# Side-chain replacements in an antibody Fv against a HEPN AbiU2-like protein

The target is a HEPN AbiU2-like domain-containing protein from Alteromonadales. Its site is a largely helical surface with adjoining loops, mixing hydrophobic, polar and charged residues.

Target sequence: MNHNTMTLIGIQQIILDECLRALFYTRKYQTLDKTDFNKTCNACFTKTLIIQWCQIFGSRKEQVHWSKLQLPTGYPKFGQEIILSSNGLSAAEWKSYHNKMTTIRNKFFAHFDLDQLRGNIPCFEPALSVLLAYRQYLIDIIEHSNKQGQMVNRNFFDNDVLIEKIKEELAW

Starting Fv: VH: QVQLVQSGAEVKKPGASVKVSCKASGYTFDVFLMHWVRQAPGQGLEYMGWINPLNNKANYAQKFQGRVTMTRDTSISTVYMEVRRLRSDDTAVYYCATMYYYREVWGQGTLVTVSS VL: DIVMTQSPSSLSASVGDRVTITCRASQNIDSYVHWYQHEPGKAPKLLIYAASRLPGGVTSRFSGSGSGTDFTLTISTLQPEDFATYYCLQYYNGPSTFGGGTKVDIK

This is the structural model for those sequences.
Amino acid sequence: MNHNTMTLIGIQQIILDECLRALFYTRKYQTLDKTDFNKTCNACFTKTLIIQWCQIFGSRKEQVHWSKLQLPTGYPKFGQEIILSSNGLSAAEWKSYHNKMTTIRNKFFAHFDLDQLRGNIPCFEPALSVLLAYRQYLIDIIEHSNKQGQMVNRNFFDNDVLIEKIKEELAW
Amino acid sequence: QVQLVQSGAEVKKPGASVKVSCKASGYTFDVFLMHWVRQAPGQGLEYMGWINPLNNKANYAQKFQGRVTMTRDTSISTVYMEVRRLRSDDTAVYYCATMYYYREVWGQGTLVTVSS
Amino acid sequence: DIVMTQSPSSLSASVGDRVTITCRASQNIDSYVHWYQHEPGKAPKLLIYAASRLPGGVTSRFSGSGSGTDFTLTISTLQPEDFATYYCLQYYNGPSTFGGGTKVDIK
């Protein structure tokens, strides 16, 4: 792996981990009293979740989109076959879900408030599944590089370790 | 290194149930679907269904709808596949598999024999 | 369920032969087809994923082609270790379905 690829992986790791936090924070805030403060916090975490998810999985024009990852011959490639292995959606259902996520993200740029979009916010379980699958893929390609004798200096917590750390943050 | 280890062979009578376990190690258990496939003696491979360990949702092939139940226990990284109201044509080797192309792993298979 | 019609059901061939096996889907499934090699008493082995892609560690004698409804597995130069049963699998829509299989026997 070259330096530019390792830098991209590092940026993607930060975005994925922040996105995962925002996702779990929305779950926590959904259990709280519906005060203006709690609704505002949940709206902020929901926006963060959708924007960061779309940075990796949304438009191919995104500078850190998963499709920008360039790996040498012999490395496994991320793609739709892995996405479908993680979430149980059909290819058509995945296309529809992806369009919903990117559409909502684009409406944030058009200054639409989350309340105005309320009836169109999709379930986030498919987004979580894809996030975790791609995050595991990054761990796997780092492991592949290390087996080829390239010492890649990136420390990823396993998905379950990171999720448990996030849940500890929410034990309030 | 991903590994799937299945429970041992079973002999059952018609009308009984069987529950085969599949224990995963070497990867994050709840990231990918777990598939079940069987092969009866002298027959081709038959797809049974999948379970999503993340949310415990399952999807079954039409032939098995209503007779097969798939569950998981995330605390021990194990999925289960149960076939109820067994018939002699349920005699087969049952496999669990990840079907995750560059980390595709199959269990060793579990022979279930249904005889009177 | 999507039906995968595989042909032929069996064939006899000699070492060095070019072998072609086909699958037809009951609906458009784009390229969401895998091909498996299976020997009795062993777990199936993935040969081709996404209709035409070769996983690491699989010999280039195997190739896949097709999209939509018609798919082909080709073994360019049959070797002794290639005598097995071959299956297509669709993963376009749950539940997945296997083709009926093609047994490749020595002539």

All structures and binding changes are computed predictions, not laboratory measurements. Numbering is sequential along each chain. Binder residues are marked VH or VL, and unmarked residues belong to the target.

(1) Grafting VH F32Y + VH Y101P + VH Y102R onto the starting design, the first incumbent, greatly loosens its predicted grip. The original rings cover Pro76, Ile82, Ala133 and Tyr137, and VH Tyr102 hydrogen-bonds to Asp140. The candidate cannot be placed reliably, so lost aromatic packing is only an inferred cause.

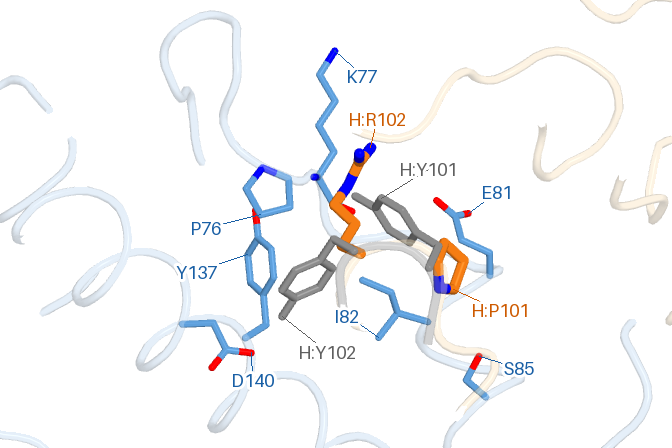
VH Y101P + VH Y102R overlaid on the earlier pose near Pro76, Ile82 and Asp140, with old side chains gray, new ones orange and target residues blue. Only one of the repeated predictions is pictured each time, with dashes for its possible hydrogen bonds; the text follows the consensus of the predictions, so the two can differ.

(2) The computed affinity of VH F32R + VL Y32K comes out far behind the incumbent's. VH Phe32 rests against Ser86, Ala133 and Gln136, while VL Tyr32 hydrogen-bonds to Gln80 and covers Leu84 and Ala91. Flexible cations plausibly suit these uncharged patches poorly, although no dependable pose emerges.

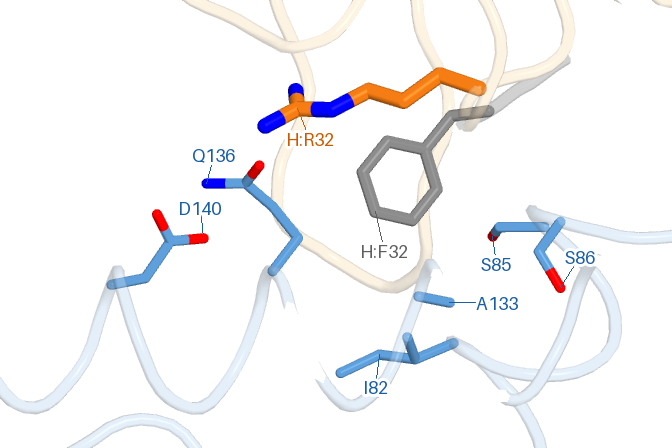
VH F32R overlaid on the earlier pose near Ser86, Ala133 and Gln136.

(3) The VH L33R + VH Y100I + VH Y101L candidate is predicted to associate far less readily than the incumbent. VH Leu33 shares a backbone hydrogen bond with Ser85, and both tyrosines contact Ile82. Arginine may crowd Ser85 while the smaller aliphatic residues cover Ile82 less well, but the new arrangement is uncertain.

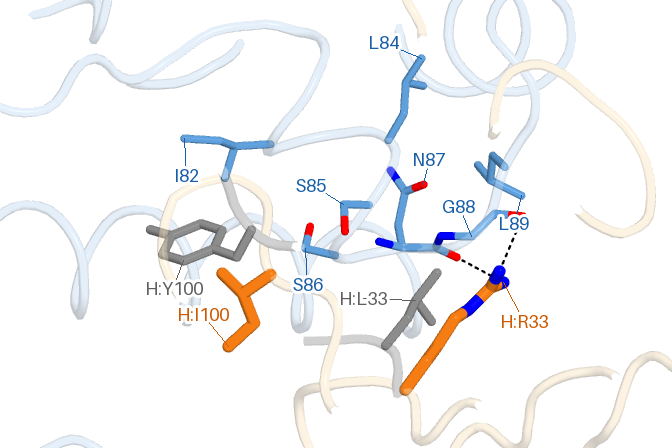
VH L33R + VH Y100I beside Ile82, Ser85 and Gly88.

(4) Relative to the incumbent, VH W50Y + VH Y100K + VH Y102L is expected to bind far worse. VH Trp50 lies against Gly88, where the absence of a side chain lets a broad ring approach, and both tyrosines meet Ile82. Reduced ring surface may be responsible, though the candidate's contacts are unresolved.

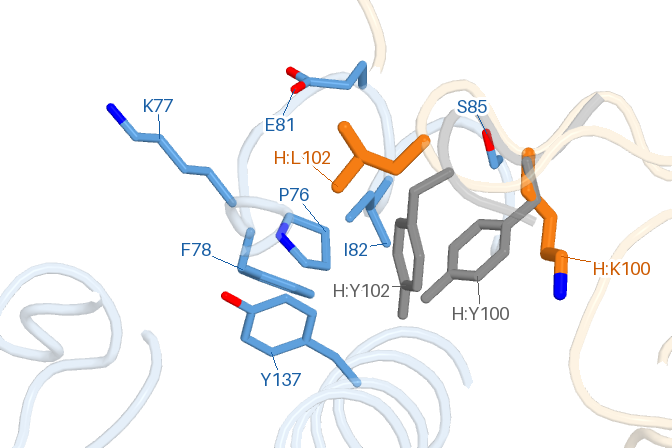
VH Y100K + VH Y102L overlaid on the earlier pose near Pro76, Ile82 and Tyr137.

(5) VH T28F + VH Y102V + VL Y49R sharply weakens modelled binding compared with the incumbent. The replacements remove the hydroxyls linking VH Thr28 to Gln136 and VH Tyr102 to Asp140, along with the VL Tyr49 ring against Glu81. Arginine could in principle pair with Glu81, but no reliable pose supports this.

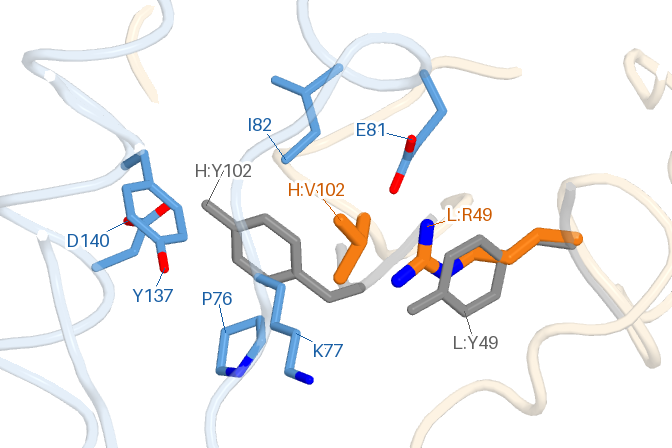
VH Y102V + VL Y49R overlaid on the earlier pose near Glu81, Ile82 and Asp140.

(6) VH Y100A + VH R103F + VL Y32H is predicted to strongly disfavor complex formation. In the incumbent, these positions supply packing on Ile82, a salt bridge to Asp140 and a hydrogen bond to Gln80, respectively. With the candidate's placement uncertain, losses at any of them could contribute.

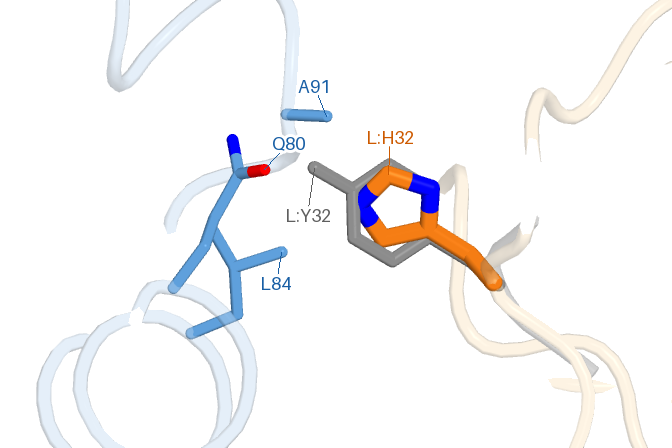
VL Y32H beside Gln80, Leu84 and Ala91.

(7) Grafting VH N52D + VL Y49R onto the incumbent greatly loosens its modelled grip. VH Asn52 only grazes Ser86, Asn87 and Ser129, and VL Tyr49 lies against Glu81. An unpaired carboxylate or the lost ring could be costly, but no trustworthy structure distinguishes them.

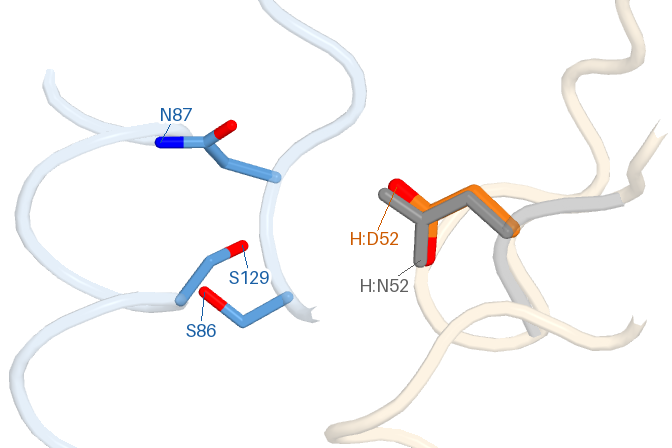
VH N52D overlaid on the earlier pose near Ser86, Asn87 and Ser129.

(8) The predicted affinity of VH L33T + VL Y49K + VL N93H falls far behind the incumbent's. The original residues contact Ser85, Glu81 and, faintly, Ser90, and the candidate has no convincing pose. A cation at VL position 49 again brings no evident benefit near Glu81, though it is never tested alone.

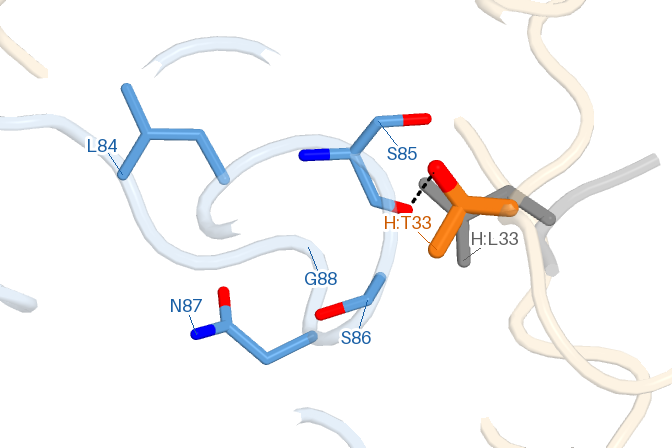
VH L33T beside Ser85, Ser86 and Gly88.

(9) The VH V31W + VH N52K candidate is predicted to associate more readily than the incumbent, and both replacements are carried forward. VH Trp31 keeps valine's contacts with Leu132 and Ala133 and adds Gln136 and Asn159. VH Lys52 packs against Ser86 and hydrogen-bonds to its backbone, suggesting that it spans a gap the shorter asparagine cannot.

The pose also shifts. VH Tyr101 gains Tyr137 and a hydrogen bond to Asp140, VH Tyr102 now lies along the stretch from Lys77 to Ile82, and VH Leu54 leaves Leu128 and Ser129. The gain cannot be assigned to either replacement alone.

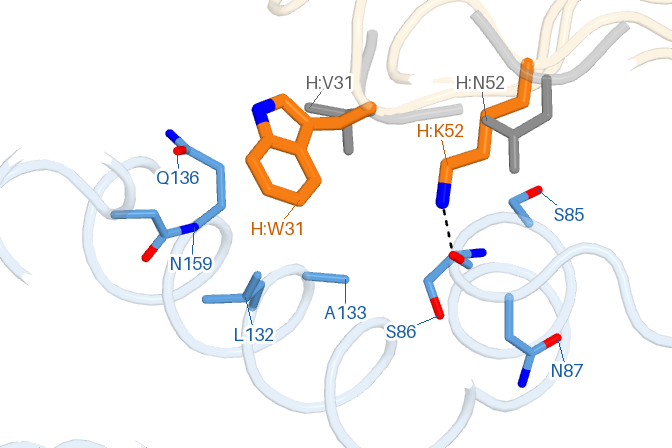
VH V31W + VH N52K near Ser86, Leu132, Ala133 and Gln136, with the old binder overlaid on the new pose.

(10) Relative to the new incumbent, VH Y101V + VL D30Y + VL N93M is expected to bind far worse. VH Tyr101 reaches Pro76, Lys77, Ile82, Tyr137 and Asp140, whereas valine, in a shifted pose, meets only Glu81. The salt bridge from VL Asp30 to Lys95 and the hydrogen bond from VL Asn93 to Ser90 also disappear, so both chains probably lose anchorage.

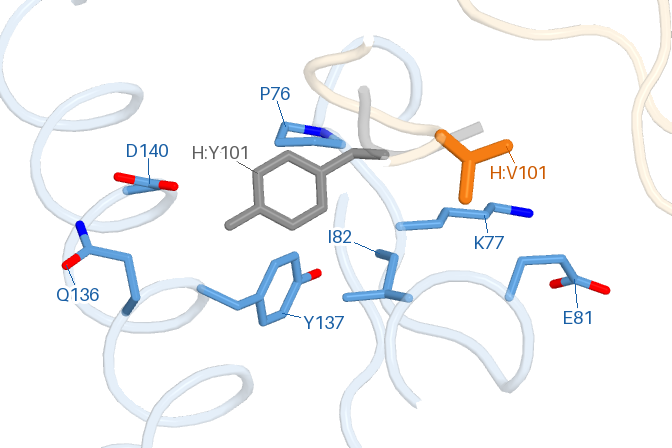
VH Y101V among Glu81, Ile82, Tyr137 and Asp140.

(11) VH K52H + VH Y101F + VL Y91W greatly weakens predicted binding. In the incumbent, these side chains hydrogen-bond to the Ser86 backbone, Asp140 and Glu81, respectively. The new rings lack the original amine and hydroxyl donors, a plausible cause that the poorly defined pose cannot confirm.

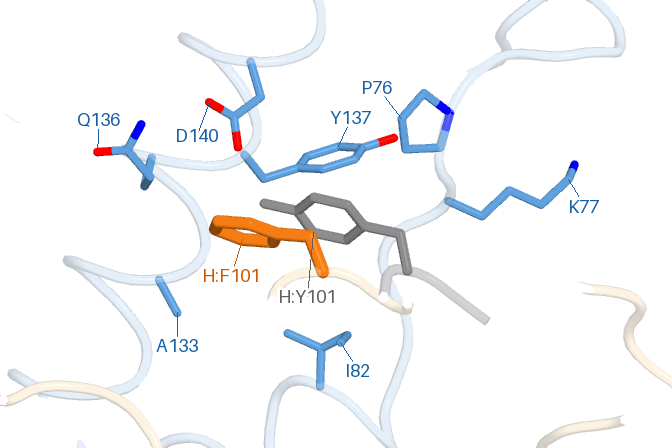
VH Y101F beside Ile82, Tyr137 and Asp140.

(12) VH Y102F + VL Y92I is expected to strongly disfavor complex formation relative to the incumbent. VH Phe102 retains the ring packing but loses hydrogen bonds to the Glu81 side chain and the Gln80 and Glu81 backbone. VL Ile92 keeps its backbone bonds to Ala91 and Ala92 but no longer packs against Ala92, and VL Asn93 loses its bond to Ser90. The VH Tyr102 hydroxyl appears important, although the VL changes may share the cost.

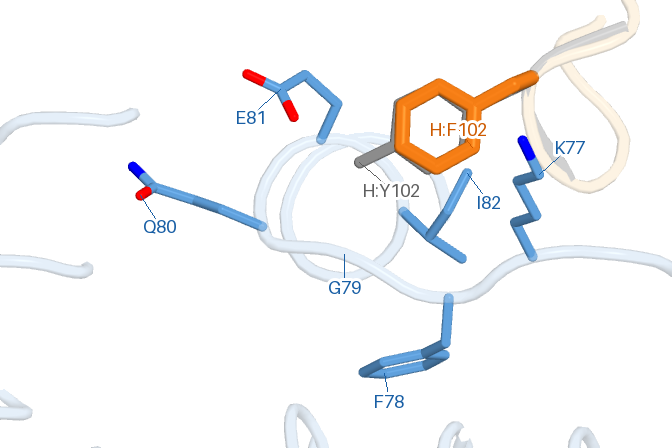
VH Y102F beside the target segment from Lys77 to Ile82.

(13) Grafting VH L33N + VH Y102V + VL A50Y onto the incumbent greatly loosens its computed grip. Of tyrosine's many partners, VH Val102 keeps only Lys77. VH Asn33 adds hydrogen bonds to Ser85, and VL Tyr50 merely brushes Gln80 and Glu81, apparently too little to compensate.

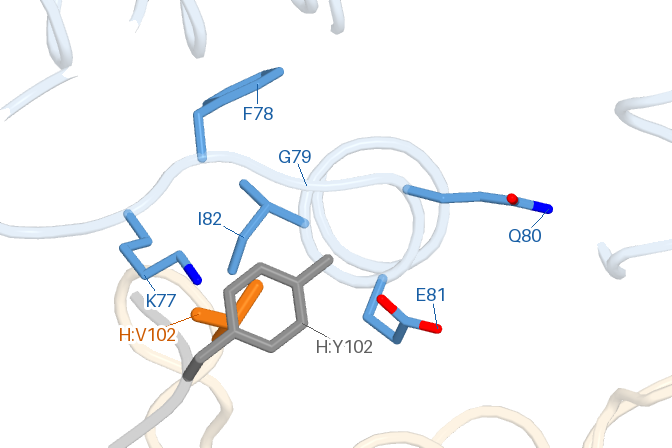
VH Y102V beside Lys77, Gln80, Glu81 and Ile82.

(14) The modelled affinity of VH L33I + VH Y102F + VL Y91N comes out far behind the incumbent's. Both tyrosine hydroxyls that bond to Glu81 are removed, along with the VL ring against Leu84, and the VH side chain against Ser85 changes shape. Poorer engagement of Glu81 is a reasonable inference, but the candidate has no reliable placement.

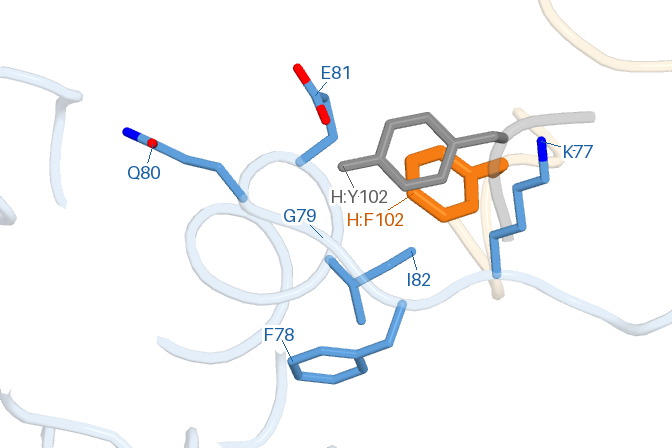
VH Y102F beside Phe78, Gly79, Gln80 and Glu81.

(15) The VH D30E + VH W31V + VL D30E candidate is predicted to associate more readily than the incumbent, and all three replacements are carried forward. VL Glu30 preserves the salt bridge to Lys95, while neither acid at VH position 30 makes steady contact. The restored VH Val31 holds Ala133 and Gln136 but gives up Leu132 and Asn159, so tryptophan is dispensable here.

Elsewhere, VH Thr28 regains its hydrogen bond to Gln136 and VH Leu33 its backbone bond to Ser85, while VH Lys52 loses its bond to Ser86. The loop may sit better, but contacts at the replaced positions do not themselves explain the gain.

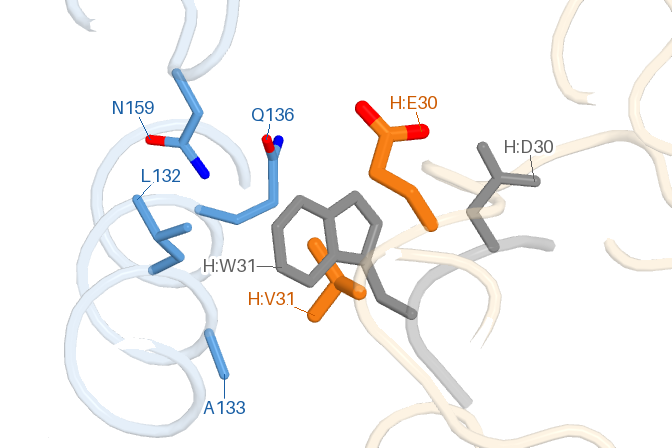
VH D30E + VH W31V shown with Leu132, Ala133, Gln136 and Asn159.

(16) Relative to this incumbent, VH L33P + VH Y101F is expected to bind far worse. VH Pro33, which has no amide hydrogen, still touches Ser85 but loses the backbone bond. VH Phe101 stays against Ile82 and Tyr137 but cannot hydrogen-bond to Asp140, and VH Tyr102 loses its bond to the Gln80 backbone. New contacts elsewhere apparently fail to offset these losses.

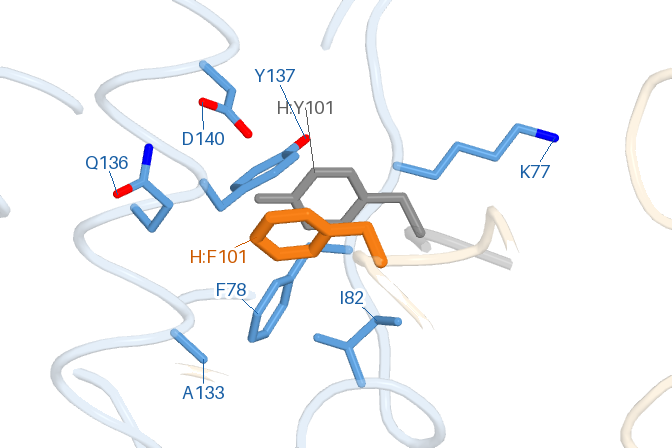
VH Y101F among Phe78, Ile82, Tyr137 and Asp140.

The best design overall is candidate 15, which differs from the start by VH D30E + VH N52K + VL D30E. Its interface is confidently modelled, and its predicted binding is far better than the starting design's.

Final Fv: VH: QVQLVQSGAEVKKPGASVKVSCKASGYTFEVFLMHWVRQAPGQGLEYMGWIKPLNNKANYAQKFQGRVTMTRDTSISTVYMEVRRLRSDDTAVYYCATMYYYREVWGQGTLVTVSS VL: DIVMTQSPSSLSASVGDRVTITCRASQNIESYVHWYQHEPGKAPKLLIYAASRLPGGVTSRFSGSGSGTDFTLTISTLQPEDFATYYCLQYYNGPSTFGGGTKVDIK

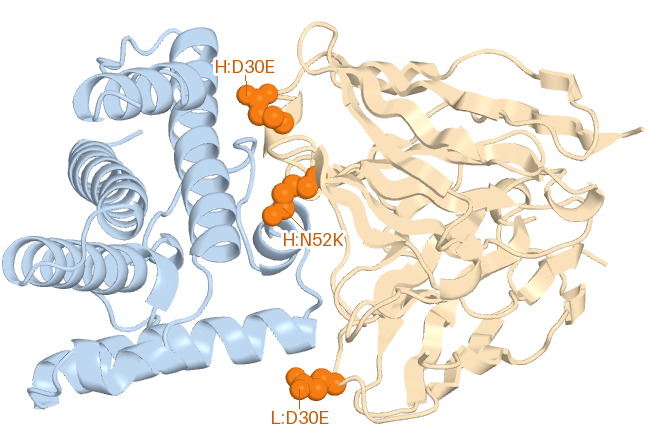
The final complex, with the target pale blue, the binder pale orange and the side chains that differ from the start as orange spheres.

The predictions favor tyrosines that combine ring packing with hydrogen bonds to the target's acids. VH Tyr101 covers Pro76, Ile82 and Tyr137 and bonds to Asp140. VH Tyr102 and VL Tyr91 bond to Glu81, with VL Tyr49 packed alongside and VL Tyr32 engaging Gln80.

Around this core, they favor a long hydrogen-bond donor at VH position 52, where lysine finally reaches the Asn87 backbone and Ser129, and an acid at VL position 30 facing Lys95. Compact VH Val31 suffices against Ala133, VH Trp50 covers Gly88, and small polar VH Thr28 and VL Asn93 bond to Gln136 and Ser90. Backbone bonds join VH Leu33 to Ser85 and VL Tyr92 to Ala91 and Ala92.

The predictions argue against shrinking the central tyrosines or removing their hydroxyls, against proline at VH position 33, and against exchanging VL Tyr49 for a cation. Because every candidate combines replacements, these single-position preferences remain inferences.